Biochemist: The target is a VOC domain-containing protein from unclassified Sphingomonas, and the chain we have may be only one domain of it. The binder is a 67-residue minibinder.

Target sequence: MTVSRILFTKFIVADLPAAITFYEQAFGFVVRNRITLPGMEEVLIGLADDTFTLVLYHHTDGRALTRGDHHGPLGLSTRDIDAAWDRAIAAGGTAVRPPEDLPGMRIAFLDDPEGHAIELIQYKRDKAREGATQ

Starting binder sequence: NNLEVFEGFSLPRLERVADLFIAFMTEKRAEGSMTEEDVQEFAEDMDPEDRKIFLGIYEQVKDSFRR

How does the starting design sit?

Structural biologist: Helix 1 does most of the work, lying over target strands. Binder I22 rests against target F8, I35 and L44, while binder D19 forms a salt bridge with target K10, although target E42, another acid, is close by. Binder E15 hydrogen-bonds to target Y57, and binder E27 pairs with target R5. At one edge, L3, F6 and L14 of the binder cover target L37 and P38. Helix 3 adds I57 against target I35 and L37, Q60 hydrogen-bonded to the backbone of target T36, and V61 and S64 at target N33. All of this, the outcomes included, comes from computer-predicted structures and a computed judgement of their interfaces, not from measurements.

Biochemist: Start at the end of the chain with N1A. N1 is in a loop and only brushes target T36. What does a smaller, nonpolar residue do there?

Structural biologist: Predicted binding is essentially unchanged, so the starting design remains the working design. A1 has no lasting contact with the target. Since N1 had so little contact to lose, a flat result is unsurprising. Some contacts made by binder T26 and R29 also disappear, without visible effect on the prediction.

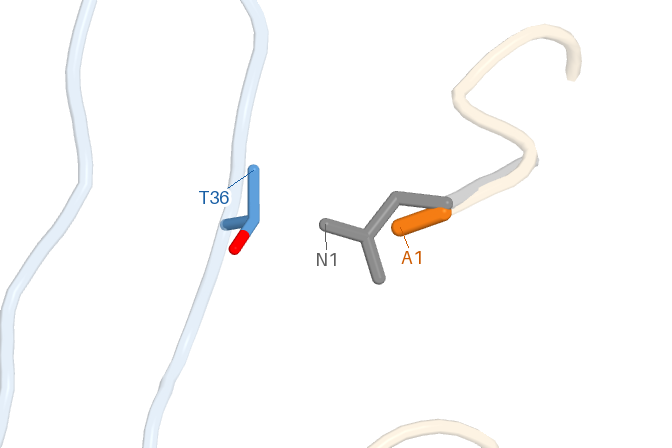
N1A in close-up, with the old side chain in gray, the new one in orange and target residue T36 in blue. These views use one predicted model apiece and draw its polar contacts as dashes; the text follows the consensus of the predictions, so the two can differ.

Biochemist: Next, L11M. L11 sits on helix 1 against target M40. Methionine is also greasy, but longer and more flexible.

Structural biologist: The model sees no real difference, and L11 stays. M11 still covers target M40 and also reaches G39. One nonpolar side chain replaces another, which probably explains why so little changes. Nearby, binder T26 trades its contact with target T51 for a hydrogen bond to T53.

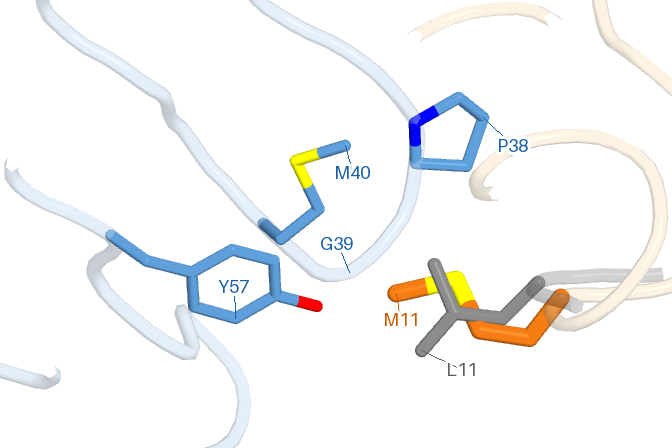
L11M in close-up, with target residues P38, G39, M40 and Y57.

Biochemist: Now a pair: L3M with R29S. L3 is a loop residue covering target T36, L37 and P38. R29, on helix 1, hydrogen-bonds to target N33 and lies along target R32, which carries the same positive charge. Serine would remove that charge.

Structural biologist: The candidate comes out level with the working design, which is kept. M3 touches the same three target residues as L3, whereas S29 touches nothing steadily. Perhaps giving up the hydrogen bond to N33 is offset by relief from the like charge of R32, but with two mutations together that is only a guess.

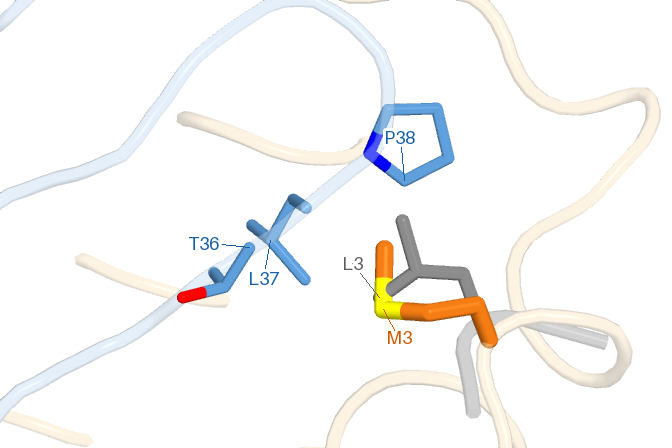
L3M in close-up, with target residues T36, L37 and P38.

Biochemist: Then take position 29 alone, as R29A. The old contacts are the same: the hydrogen bond to target N33 and the uneasy neighbor R32. Alanine offers neither charge nor polarity.

Structural biologist: Again, predicted binding holds steady, and R29 remains. A29 has no steady target contact. The arginine's contacts seem to add little on balance, plausibly because one of its neighbors is also positively charged.

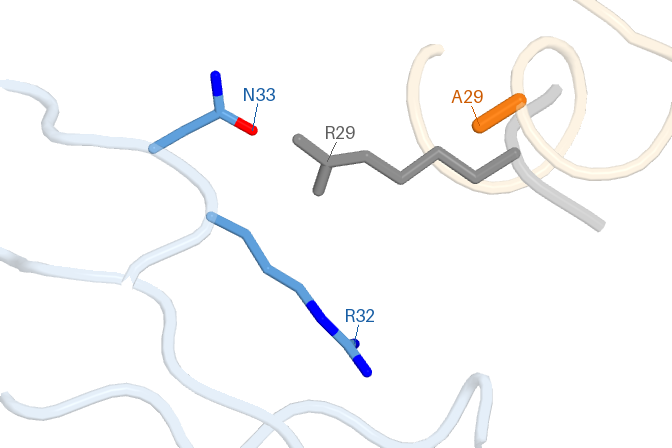
R29A in close-up, with target residues R32 and N33.

Biochemist: One step along helix 1 is A30, which lightly touches target R5 and T51. A30Y puts a large aromatic ring with a hydroxyl there. Does it find a use?

Structural biologist: It finds contacts, yet the modelled interaction gets weaker, so the mutation is dropped. Y30 lies against target R5 and T51 and hydrogen-bonds to T51. Those additions don't explain the loss. One possibility is that so large a side chain is awkward where alanine sat close to the target.

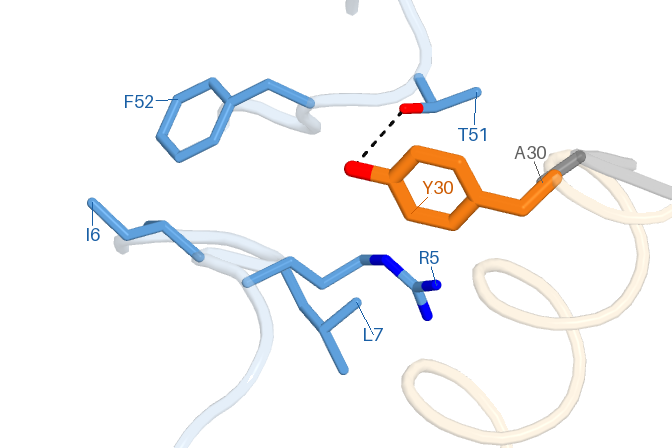
A30Y in close-up, with target residues R5, I6, L7, T51 and F52.

Biochemist: Back to L3M, this time by itself. L3 covers target T36, L37 and P38, as before.

Structural biologist: No meaningful change is predicted, and the working design is still the starting one. M3 keeps all three contacts. Leucine and methionine are both nonpolar and similar in size, so this patch probably accepts either.

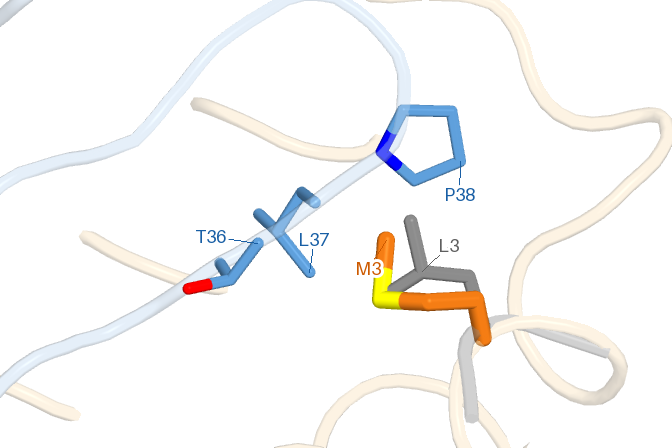
L3M by itself in close-up, with target residues T36, L37 and P38.

Biochemist: Two positions on helix 1 now change together, L14Y and E15T. L14 covers target L37 and P38; E15 touches target Y57 and hydrogen-bonds to it. So a greasy residue becomes aromatic, and an acid becomes a short, neutral residue.

Structural biologist: This candidate falls far behind in the prediction and is rejected. The model no longer places the binder with confidence, so there are no new contacts worth reading. Losing the acid's hydrogen bond to Y57 may contribute, as may the bulk of the tyrosine, but the pair can't be separated.

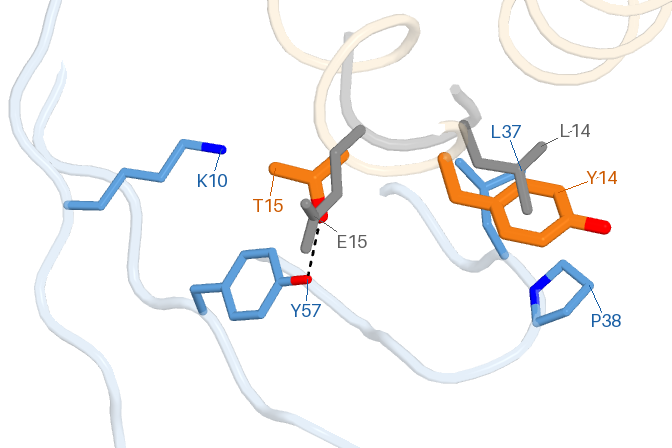
L14Y and E15T in close-up, with target residues K10, L37, P38 and Y57.

Biochemist: Another helix 1 pair: L20R and F21E. L20 has no steady contact with the target, and F21 only grazes target I35. Two greasy residues become charged ones of opposite sign.

Structural biologist: The candidate is more likely to bind, by the model, and it becomes the working design. Neither R20 nor E21 makes a steady target contact. Charged side chains generally suit water better than greasy ones, which may help at positions the target hardly uses; which mutation matters more is unknown. Elsewhere, binder I22 now reaches target V55, T26 swaps T51 for a hydrogen bond to T53, and A30 rests on T51.

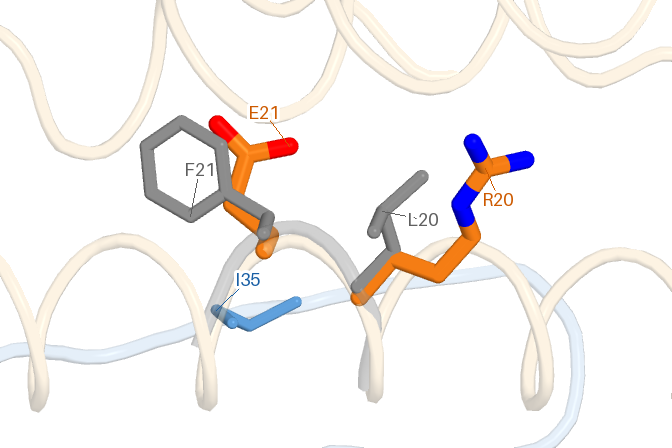
L20R and F21E in close-up, with target residue I35.

Biochemist: With R20 and E21 in place, turn to helix 3 and Q60T. Q60 hydrogen-bonds to the backbone of target T36. Threonine is polar too, but shorter.

Structural biologist: Predicted binding drops sharply, so Q60 stays. T60 only grazes target R34, and the hydrogen bond to T36 is gone. Threonine's shorter side chain probably can't replace what glutamine does here.

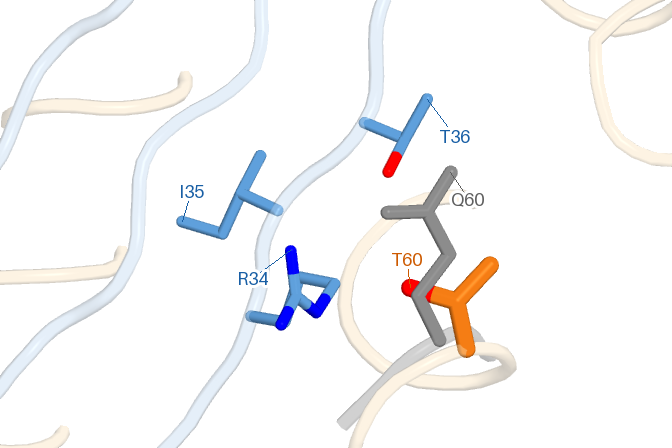
Q60T in close-up, with target residues R34, I35 and T36.

Biochemist: What about A23L on helix 1? A23 lightly touches target L7 and F8, both greasy, and leucine would bring more greasy surface.

Structural biologist: It is predicted to impair binding, and A23 is retained. L23 does settle against target L7, but binder D19 loses its contact with target F8, and binder E27 loses its salt bridge with target R5. The larger side chain may be disturbing its neighbors, at more cost than its own contact repays.

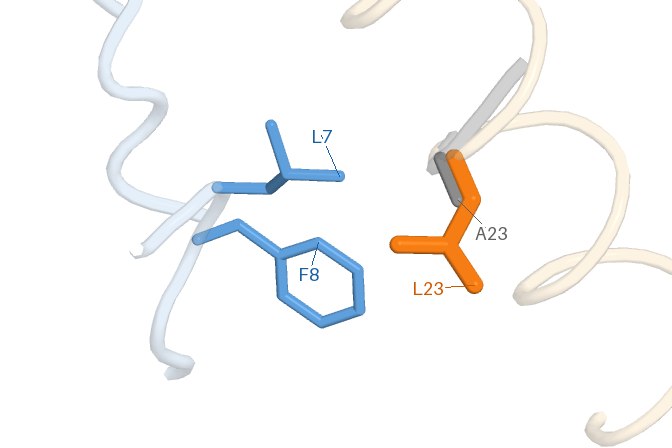
A23L in close-up, with target residues L7 and F8.

Biochemist: Two distant positions change next, R29D and Q60W. R29 is beside target R32 and hydrogen-bonds to target N33; Q60 holds the backbone of T36. Aspartate would bring a negative charge towards R32, and tryptophan a big aromatic ring towards T36.

Structural biologist: A large predicted loss, and neither mutation is kept. The model has no trustworthy placement for this binder, so new contacts can't be read. Removing Q60 is a reasonable suspect, given how poorly threonine fares there, but this pair doesn't show what R29D does alone.

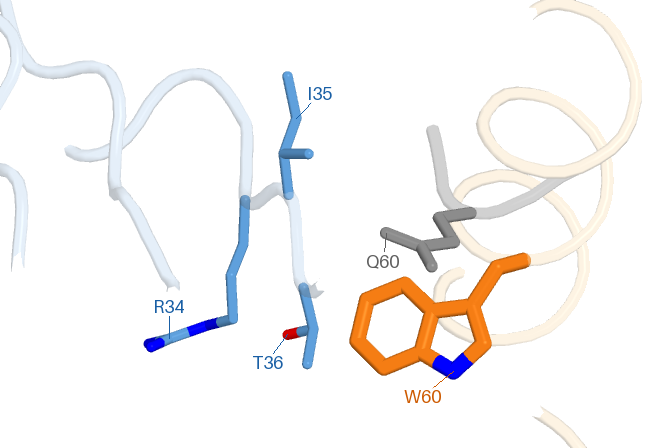
Q60W in close-up, with target residues R34, I35 and T36.

Biochemist: In the working design, T26 on helix 1 touches target L7 and hydrogen-bonds to target T53. T26I gives up that hydrogen bond for a larger, fully nonpolar side chain. Is the trade worthwhile?

Structural biologist: In the prediction, yes: the candidate comes out ahead, and I26 joins the working design. I26 touches target L7, F8 and T53. More greasy surface against L7 and F8 is the likely benefit, even though binder D19 loses its contact with F8 and I22 its contact with V55.

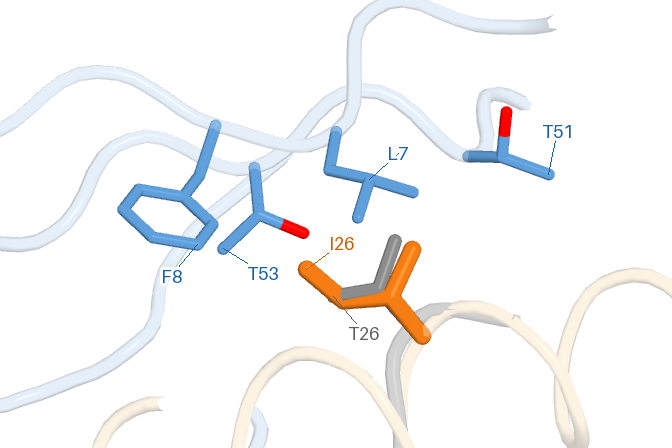
T26I in close-up, with target residues L7, F8, T51 and T53.

Biochemist: Now a residue away from the interface. Q40, on helix 2, has no steady target contact. Q40Y swaps a polar side chain for an aromatic one.

Structural biologist: A predicted gain, and Y40 is carried forward. Y40 doesn't touch the target either. The one contact that returns is binder D19 against target F8, which is slim evidence for a cause. An effect within the binder itself is possible, but the contacts can't show it.

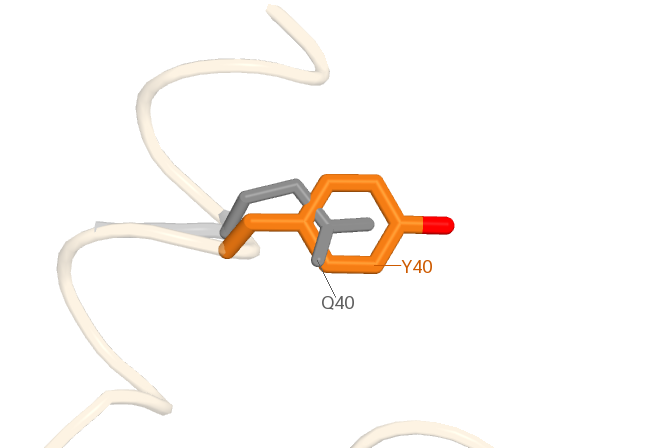
Q40Y in close-up, with no target residue near enough to be drawn.

Biochemist: D45 is also away from the target, in a loop. D45G removes its charge and its whole side chain. Does that matter?

Structural biologist: Not noticeably: the candidate is on a par with the working design, which keeps D45. G45 has no target contact, just like D45, so there was little at the interface to change directly. Binder D19 loses its touch on target F8 again, so that contact alone doesn't seem decisive.

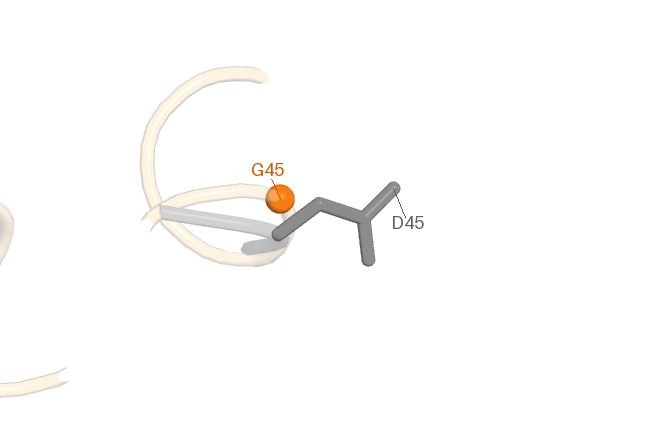
D45G in close-up, with no target residue near enough to be drawn.

Biochemist: Return to position 26 with I26L. I26 touches target L7, F8 and T53. Leucine has the same atoms in a different arrangement, so is greasiness all that counts?

Structural biologist: Apparently not. The modelled interaction gets weaker, and I26 stays. L26 touches the same three target residues, so shape may matter as well as greasiness. Binder L11 regains target M40, but D19 loses F8 and A30 loses T51.

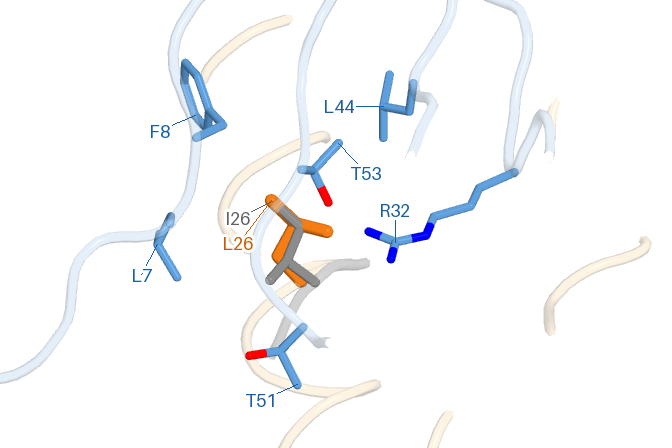
I26L in close-up, with target residues L7, F8, R32, L44, T51 and T53.

Biochemist: Then D19H together with D47S. D19, on helix 1, touches target F8 and forms the salt bridge with target K10, with target E42 nearby. D47 is in a loop without steady target contact.

Structural biologist: The candidate is much less likely to bind, by the model, and the working design stands. H19 keeps a hydrogen bond to target K10 but loses the salt bridge and the contact with F8. S47 touches nothing on the target. Losing a negative charge opposite K10 is a likely reason, though D47S can't be ruled out as a contributor.

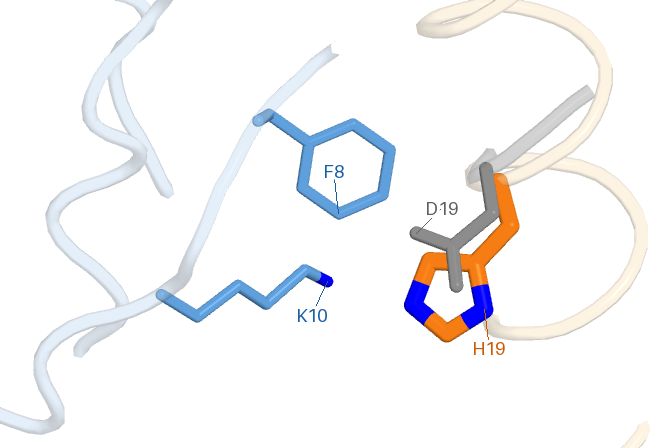
D19H in close-up, with target residues F8 and K10.

Biochemist: So which design finishes as the best?

Structural biologist: The one carrying L20R, F21E, T26I and Q40Y. It is predicted to be far better than the starting design, with a confidently modelled interface. Whether it really binds is unknown.

Final binder sequence: NNLEVFEGFSLPRLERVADREIAFMIEKRAEGSMTEEDVYEFAEDMDPEDRKIFLGIYEQVKDSFRR

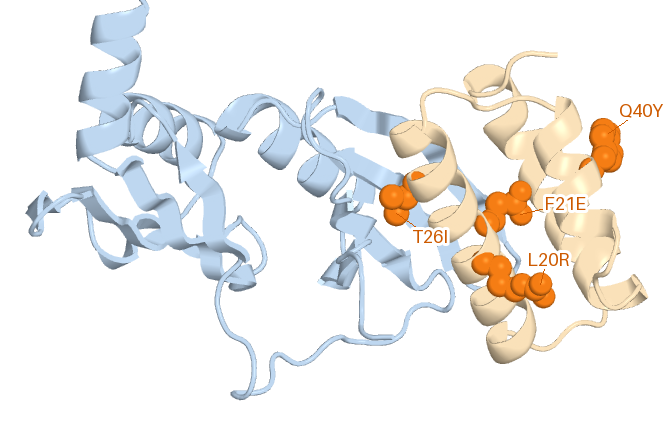
The whole final complex, with the target in pale blue, the binder in pale orange and the side chains that differ from the start as orange spheres.

Biochemist: What, then, does this target want from a binder?

Structural biologist: The predictions favor a greasy center with polar anchors around it. At position 26, isoleucine against target L7, F8 and T53 is preferred to both threonine and leucine. I22 and I57 supply nonpolar surface around target I35, though neither was varied. At the edge near target L37 and P38, position 3 accepts leucine or methionine, and position 11 does the same by M40.

Among the anchors, Q60 has the clearest support: it reaches the backbone of target T36, and threonine is a poor substitute. An acid at position 19, facing target K10, and the L14 and E15 pair near P38 and Y57 also look worth keeping, but those losses came from paired mutations. R29 looks replaceable by alanine, despite its contacts.

The predictions advise against bulk at positions 23 and 30, where alanine does better than leucine or tyrosine, even when the larger residue gains contacts. Away from the target, charge at positions 20 and 21 is favored as a pair, and tyrosine at 40 helps for reasons the contacts don't reveal. The broader lesson is to judge a mutation by the whole modelled interface, not by how many new contacts it makes.